The target is a TfoX C-terminal domain-containing protein from Planctomycetota, possibly just one domain of it.

Target sequence: MLTWACVGESSMSSKIRMLRNIGPLSSRWLRDAGLIFVDQLRSLGPVAVYQLLQSKGYPVSRNLLWALAAGLQDRDWRELTLDEKSQLEKQLLE

Starting nanobody, numbered sequentially along the chain: QVQLVESGGGLVQAEGSLRLSCLVSGDINDFYVLGWYRQAPGKQREFVARIFPEDLTNYADSVRGRFTISKDNSKKTLYLQMGSLQPEDTAVYYCRLRFGKIYWGQGTQVTVSS

The two are predicted to dock like this:
């Protein structure tokens, strides 16, 4: 019996400009980098997105990394724990 | 599902050149990061080079100007062209894909003799 009939498909991916914690400036940088939809951010992950923007020369700060990671979880970036921030910093070195 | 297979390693003389390949198999879209990492005996694995969507590249300082990362989308293959090789470049070289999660290849040995 088919099991994939139980796997729903989202009819529309949310746009990055609507993502929690992402302001107009960050949204523009992401769009200029070819990133419009939240599913694209999930595919790359917040660390890779941060590194991409950094490599394109945007003046990114760690607050952007927190904003991306928390936003993908529908959390305020100020809610990230020190442990979560440490794990993100560790991924930057990889 | 997703697999990475490196090839092209071997023994090469100092100042020589070598090209590594990484065949990527599986269903992925265009929003991924591919890269090369290396691990020398007794050392931690370190970043070498990565390629982002739209072919933006990023290199470790130790290899900038000597190594070139590239890909061929039609062959689903990532490359590392290594030039001006030195004994300090001796390591196992790993292909790495970030696509949702991180995938690693098995590694290929590069040995640079003096």
């Amino acid at each position: 019996m088919l099991t994939w009939a139980c796997v729903g498909e989202s009819s529309m991916s949310s746009k990055i400009r609507m993502l929690r914690n992402i302001g107009p400036l960050s949204s523009r940088w992401l769009r200029d980098a070819g990133l419009i939809f939240v599913d694209q951010l999930r595919s790359l992950g917040p660390v890779a997105v941060y590194q991409l923007l950094q490599s394109k020369g945007y003046p990114v700060s760690r607050n952007l990394l927190w904003a991306l990671a928390a936003g993908l979880q529908d959390r305020d970036w100020r809610e990230l724990t020190l442990d979560e921030k440490s794990q993100l910093e560790k991924q930057l070195l990889e | 599902q997703v697999q990475l297979v490196e090839s092209g390693g071997g023994l090469v003389q100092a100042e020589g050149s070598l090209r590594l390949s990484c065949l990527v198999s599986g269903d992925i879209n265009d929003f991924y990061v591919l890269g090369w990492y290396r691990q020398a005996p007794g050392k931690q694995r370190e970043f070498v080079a990565r390629i982002f969507p739209e072919d933006l590249t990023n290199y470790a300082d130790s290899v900038r100007g000597r190594f070139t990362i590239s890909k061929d989308n039609s062959k689903k293959t990532l490359y590392l062209q290594m030039g001006s090789l030195q004994p300090e470049d001796t390591a196992v070289y790993y292909c790495r894909l970030r696509f949702g999660k991180i995938y690693w290849g098995q590694g290929t040995q590069v040995t640079v003799s003096s």

Every structure and change in binding described here is computed, and none is measured.

The V33F/G100H variant is predicted to bind the target far worse. In the starting binder, V33 in CDR1 grazes target L44 and A48, and G100 in CDR3 forms a backbone-to-backbone hydrogen bond with target S43. Both mutations add a ring where there was little bulk. Crowding is possible, but the variant has no reliable placement on the target to confirm it.

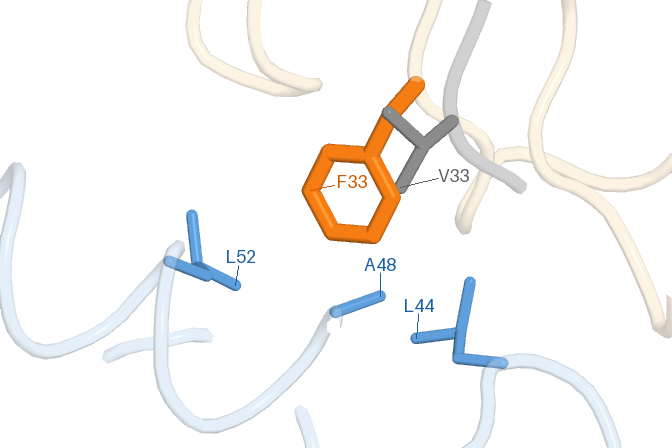
V33F beside target L44, A48 and L52, with the old side chain gray, the new one orange and target residues blue. The close-ups each come from a single predicted structure, whose polar contacts are dashed; some don't hold up in repeat predictions, and the text doesn't count them.

With F31I/R98E, predicted affinity falls steeply. F31 in CDR1 rests against target L35 and Q40, while R98 in CDR3 lies along target L44 and hydrogen-bonds to Q91. Isoleucine gives up the flat ring, and glutamate shortens the side chain and reverses its charge. The modelled complex is too uncertain to say which matters more. The starting design stays.

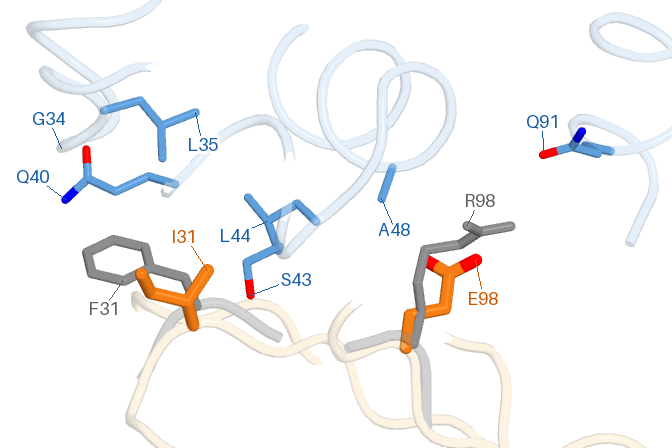
R98E and F31I laid onto the earlier pose, near target L35, Q40, L44 and Q91.

Modelled with the target, the F31W/L56R/F99Y variant seems a weaker binder. L56 in CDR2 ordinarily sits against target S55 and K56, and F99 in CDR3 against target S43. Arginine could bring a positive charge close to that lysine, and tryptophan may be too wide for position 31. With no trustworthy binding geometry, these remain guesses.

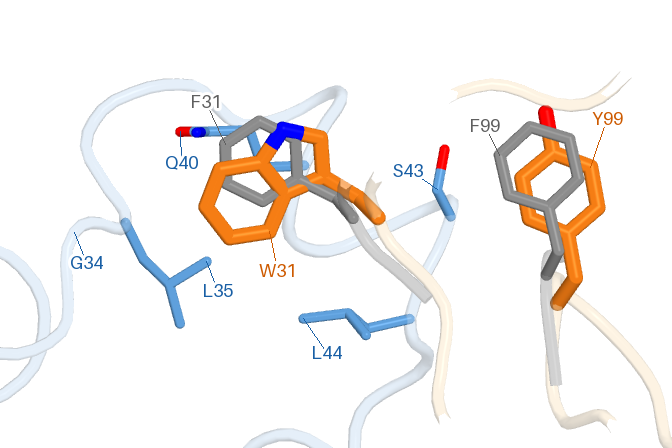
F31W and F99Y near target L35, Q40, S43 and L44.

For F52N/F99T, predicted binding points sharply downward. F52 in CDR2 covers target Q51 and L52 on a helix, and F99 meets target S43. Trading both rings for small polar groups plausibly removes too much nonpolar surface, though the variant's position on the target is unresolved.

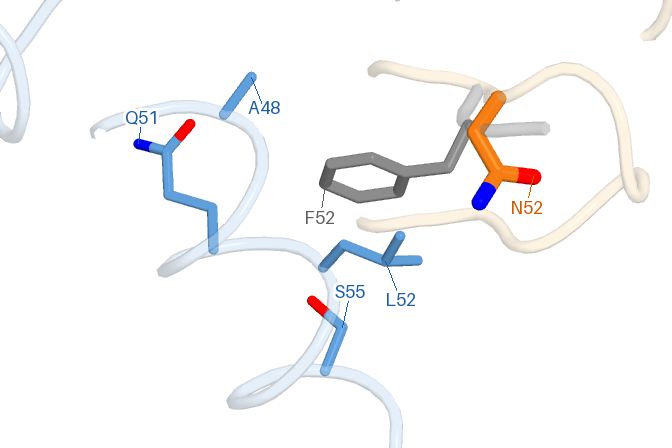
F52N laid onto the earlier pose, facing target A48, Q51, L52 and S55.

The F31Y/F52W/F99L variant is expected to bind much more weakly. It adds a hydroxyl near target Q40, enlarges the ring against target Q51 and L52, and replaces the ring beside target S43 with leucine. No dependable complex emerges. Keeping these positions largely hydrophobic is evidently not enough, so shape may matter too.

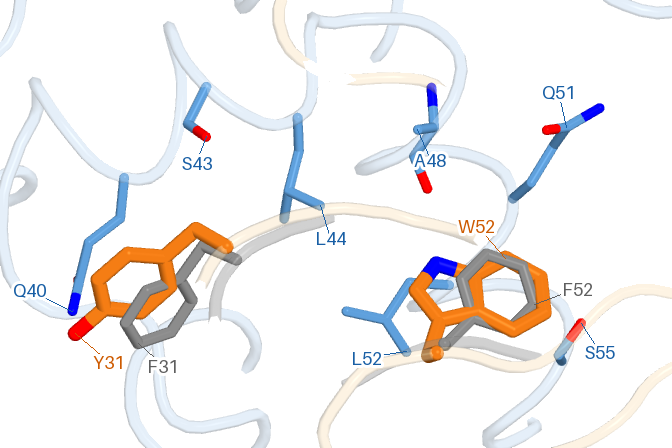
F31Y and F52W laid onto the earlier pose, near target Q40, S43, Q51 and L52.

Where L56Q/R98H is made, predicted affinity slips. Glutamine puts a polar amide where leucine met target S55 and K56. Histidine is shorter than arginine and mostly uncharged, so it may not reach both target L44 and Q91. The new contacts cannot be read reliably, and the starting design remains the best so far.

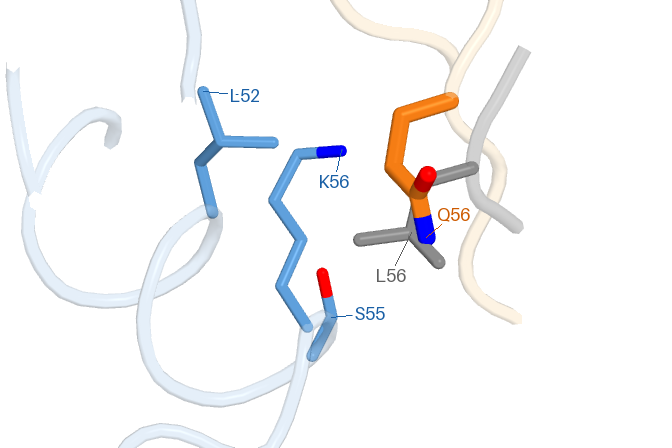
L56Q beside target L52, S55 and K56.

Modelled in complex, the F31Y/L56V/F99Y variant seems a stronger binder, and becomes the best design so far. Y31 keeps the ring contact with target L35 and Q40, adds a hydrogen bond to Q40, and bonds through its backbone to S43. The shorter V56 meets target L52 in place of S55 while keeping K56, and Y99 stays against target S43. Binder Y37 loses its hydrogen bond to the backbone of target E94, and binder R98 loses its bond to target Q91.

Tyrosine suits a patch that offers both a leucine and an amide, although no single mutation can take the credit. F31Y and F99Y each appeared in a lower-ranked variant earlier, which suggests that their companions caused those losses.

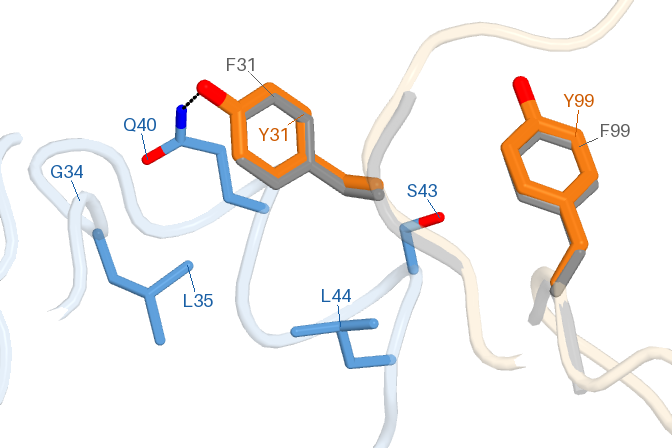
F31Y and F99Y near target L35, Q40, S43 and L44.

For Y31L/P53R, predicted binding moves downward. L31 still touches target L35 and Q40 and adds L44, but the tyrosine's hydrogen bonds are gone. P53 in CDR2 sat against target L44, whereas R53 finds no lasting partner. Binder D30 gains a hydrogen bond to target Q40, binder R98 bonds to the backbone of target S43, and binder V56 reaches target S55. These gains apparently fail to compensate, and the mutations are dropped.

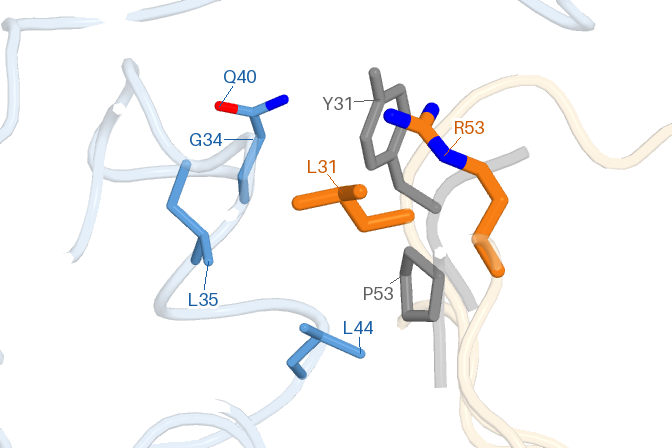
Y31L and P53R, with the old binder laid onto the new pose, near target L35, Q40 and L44.

The G100Y/K101Q variant is predicted to bind far better, and is now the best design so far. Y100 preserves glycine's backbone bond to target S43, lays its ring against D39, R42 and S43, and hydrogen-bonds to D39. Binder R98 also gains bonds to the backbone of target R42 and S43. Position 101 has no persistent contact as lysine or glutamine.

The tyrosine is the likelier cause, since it can cover this stretch of helix while offering a hydroxyl to a carboxylate. The two mutations are not tested apart, however.

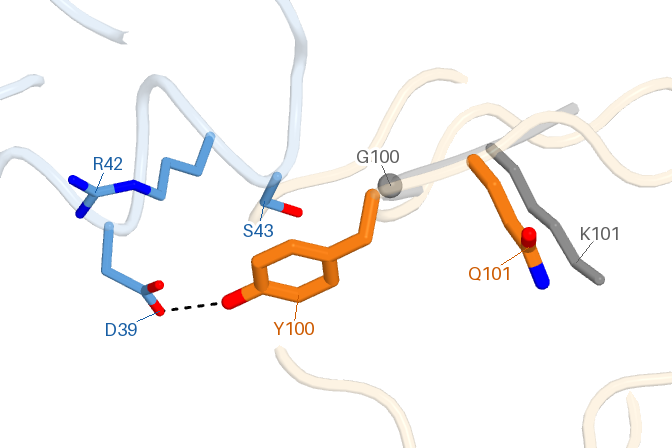
G100Y and K101Q near target D39, R42 and S43.

With R50S/F52Y/Y100S, predicted affinity drops heavily. R50 in CDR2 hydrogen-bonds to the backbone of target E94, probably beyond a serine's reach. Serine at 100 likewise cannot span target D39, R42 and S43. F52Y adds a hydroxyl to a ring that now sits against target A48, Q51 and L52. The variant has no credible docked arrangement, so these effects cannot be separated.

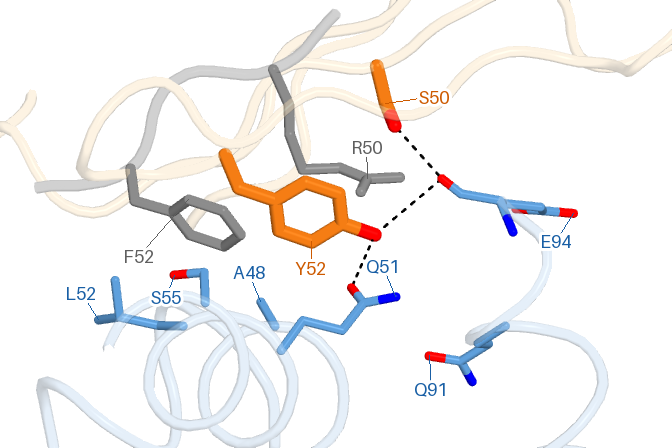
F52Y and R50S near target A48, Q51, L52 and E94.

As modelled, Y31I/Y32D/Y100K looks like a much weaker binder. It removes the tyrosines that bond to target Q40 and D39, and puts a charge at CDR1 position 32, which only skims target S43 and L44. Lysine might in principle pair with target D39, but it lacks a ring and would also lie near target R42. Where this variant would sit is unclear.

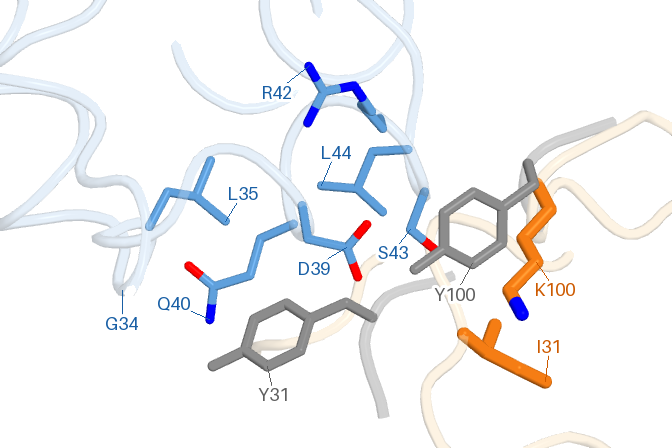
Y31I and Y100K laid onto the earlier pose, near target L35, D39, Q40, R42 and S43.

For Y31F/Y32A/Y100T, the predicted direction is steeply down. F31 contacts target L35, Q40 and L44 without hydrogen bonding, and A32 just brushes L44. T100 keeps only the backbone bond to target S43, while binder R98 loses its bonds to the backbone of target R42 and S43. Those bonds arrived with G100Y/K101Q, so the ring at 100 may also help position CDR3.

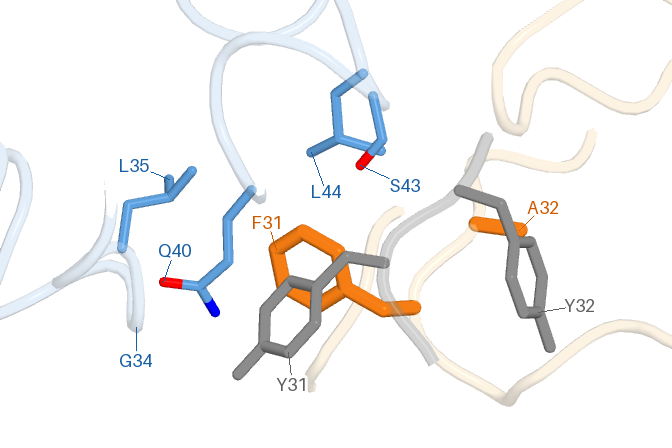
Y31F and Y32A near target L35, Q40, S43 and L44.

The Y32W/R98I variant is predicted to bind worse. W32 touches target S43 and L44 as lightly as tyrosine did, and binder Y31 loses contact with target L35. I98 still lies against target L44, but arginine's hydrogen bonds to the backbone of R42, S43 and L44 vanish. Carbonyls exposed at the end of a helix suit a positive hydrogen-bond donor, a role isoleucine cannot fill.

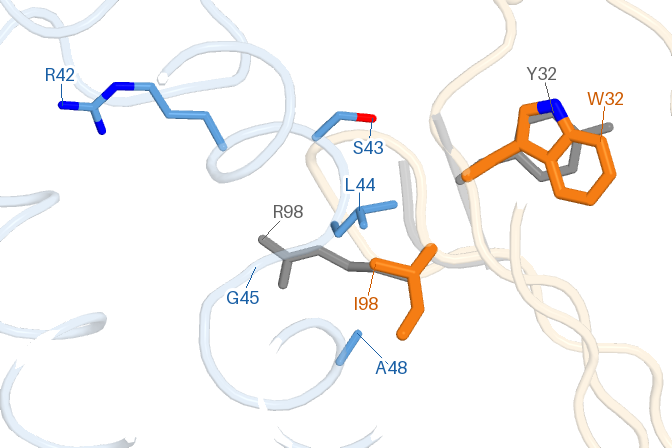
R98I and Y32W near target R42, S43, L44 and G45.

Where Y32L/V33P is made, predicted affinity falls a long way. The original residues make only glancing contact with target S43, L44 and A48, so lost contacts explain little, and the new complex is poorly defined. Proline removes a backbone NH and restricts the chain, which may distort CDR1 close to binder Y31.

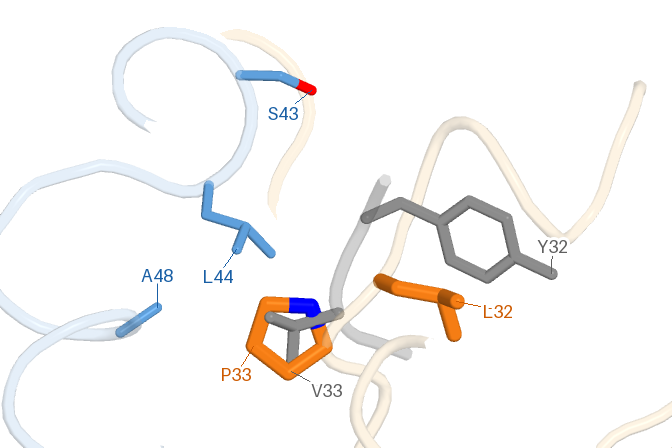
V33P and Y32L near target S43, L44 and A48.

The modelled Y99L/Y100F variant seems to bind more weakly. Position 99 by now only grazes target S43, as tyrosine or leucine. F100 retains contact with target R42 and S43 and the backbone bond, but loses touch with D39 altogether. This suggests that the hydroxyl of Y100 contributes beyond the ring, though Y99L may share in the loss.

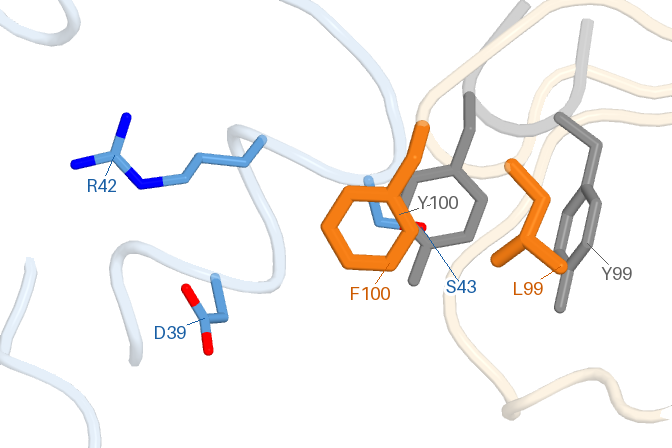
Y100F and Y99L near target D39, R42 and S43.

For F52V/Y100I, predicted binding heads sharply downward. Short, branched side chains replace the ring on target A48, Q51 and L52 and the ring on target D39, R42 and S43. They probably cannot cover the same surfaces, and isoleucine has no hydroxyl for D39. No convincing complex is found, and the best design so far is unchanged.

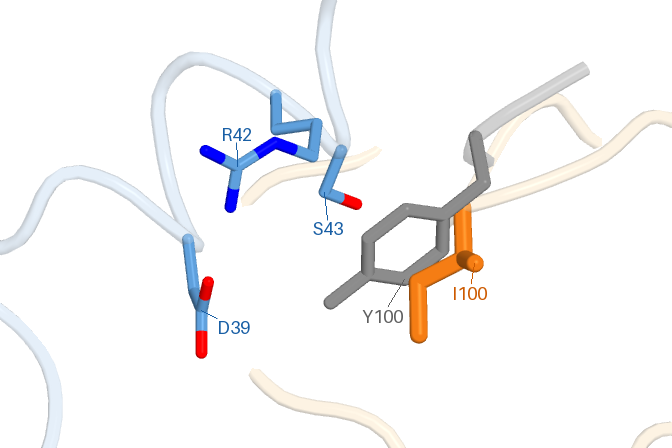
Y100I beside target D39, R42 and S43.

The D30E/E54G variant is predicted to bind better, and is kept. Position 30 in CDR1 has no stable target contact before or after. E54 in CDR2 lightly touches target A33 and G34, and G54 makes no consistent contact. Removing a charge or loosening the loop might help, but the contacts do not explain the gain.

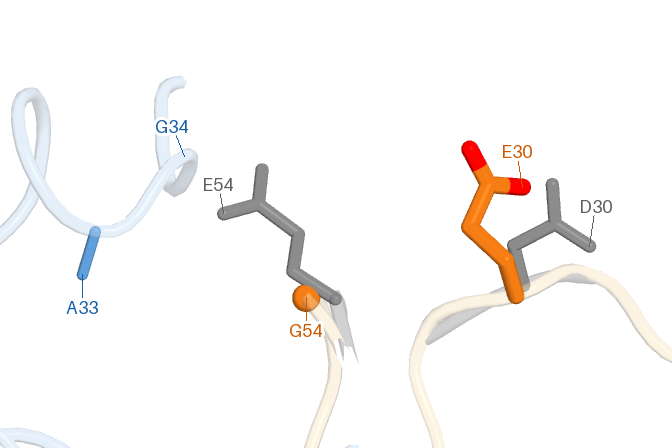
E54G and D30E near target A33 and G34.

The best design overall carries D30E/F31Y/E54G/L56V/F99Y/G100Y/K101Q. It is predicted to bind far better than the start, with a confidently modelled interface.

Final sequence: QVQLVESGGGLVQAEGSLRLSCLVSGDINEYYVLGWYRQAPGKQREFVARIFPGDVTNYADSVRGRFTISKDNSKKTLYLQMGSLQPEDTAVYYCRLRYYQIYWGQGTQVTVSS

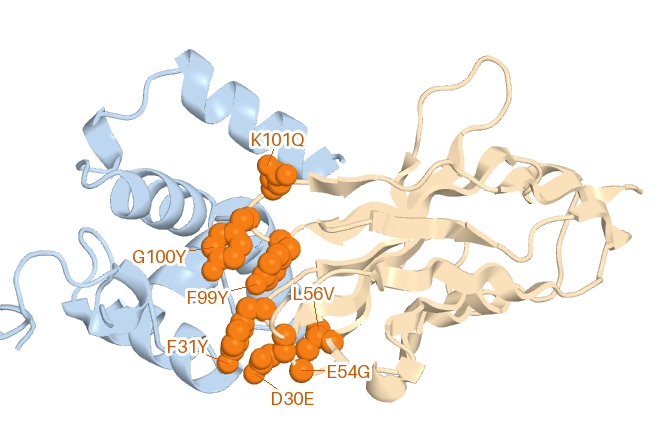
The final complex, with the target pale blue, the binder pale orange and side chains that differ from the start as orange spheres.

The predictions favor side chains that combine surface coverage with hydrogen bonding along target D39 to L44. That means tyrosine at binder 31 for target L35 and Q40, tyrosine at 100 for target D39, R42 and S43, and arginine at 98 for the target backbone from R42 to L44. On the neighbouring nonpolar surface they favor proline at 53 against target L44, phenylalanine at 52 against target A48, Q51 and L52, and a compact valine at 56 against target L52 and K56. Binder Y37 and R50 both hydrogen-bond to the backbone of target E94 in the final model.

The predictions disfavor giving up the tyrosines at 31 and 100, replacing F52 or R98, and placing arginine at 53 or 56. Every variant altering binder 32 or 33 also fares worse, despite their light contacts. Because all mutations are made in combination, these preferences are inferences about each position.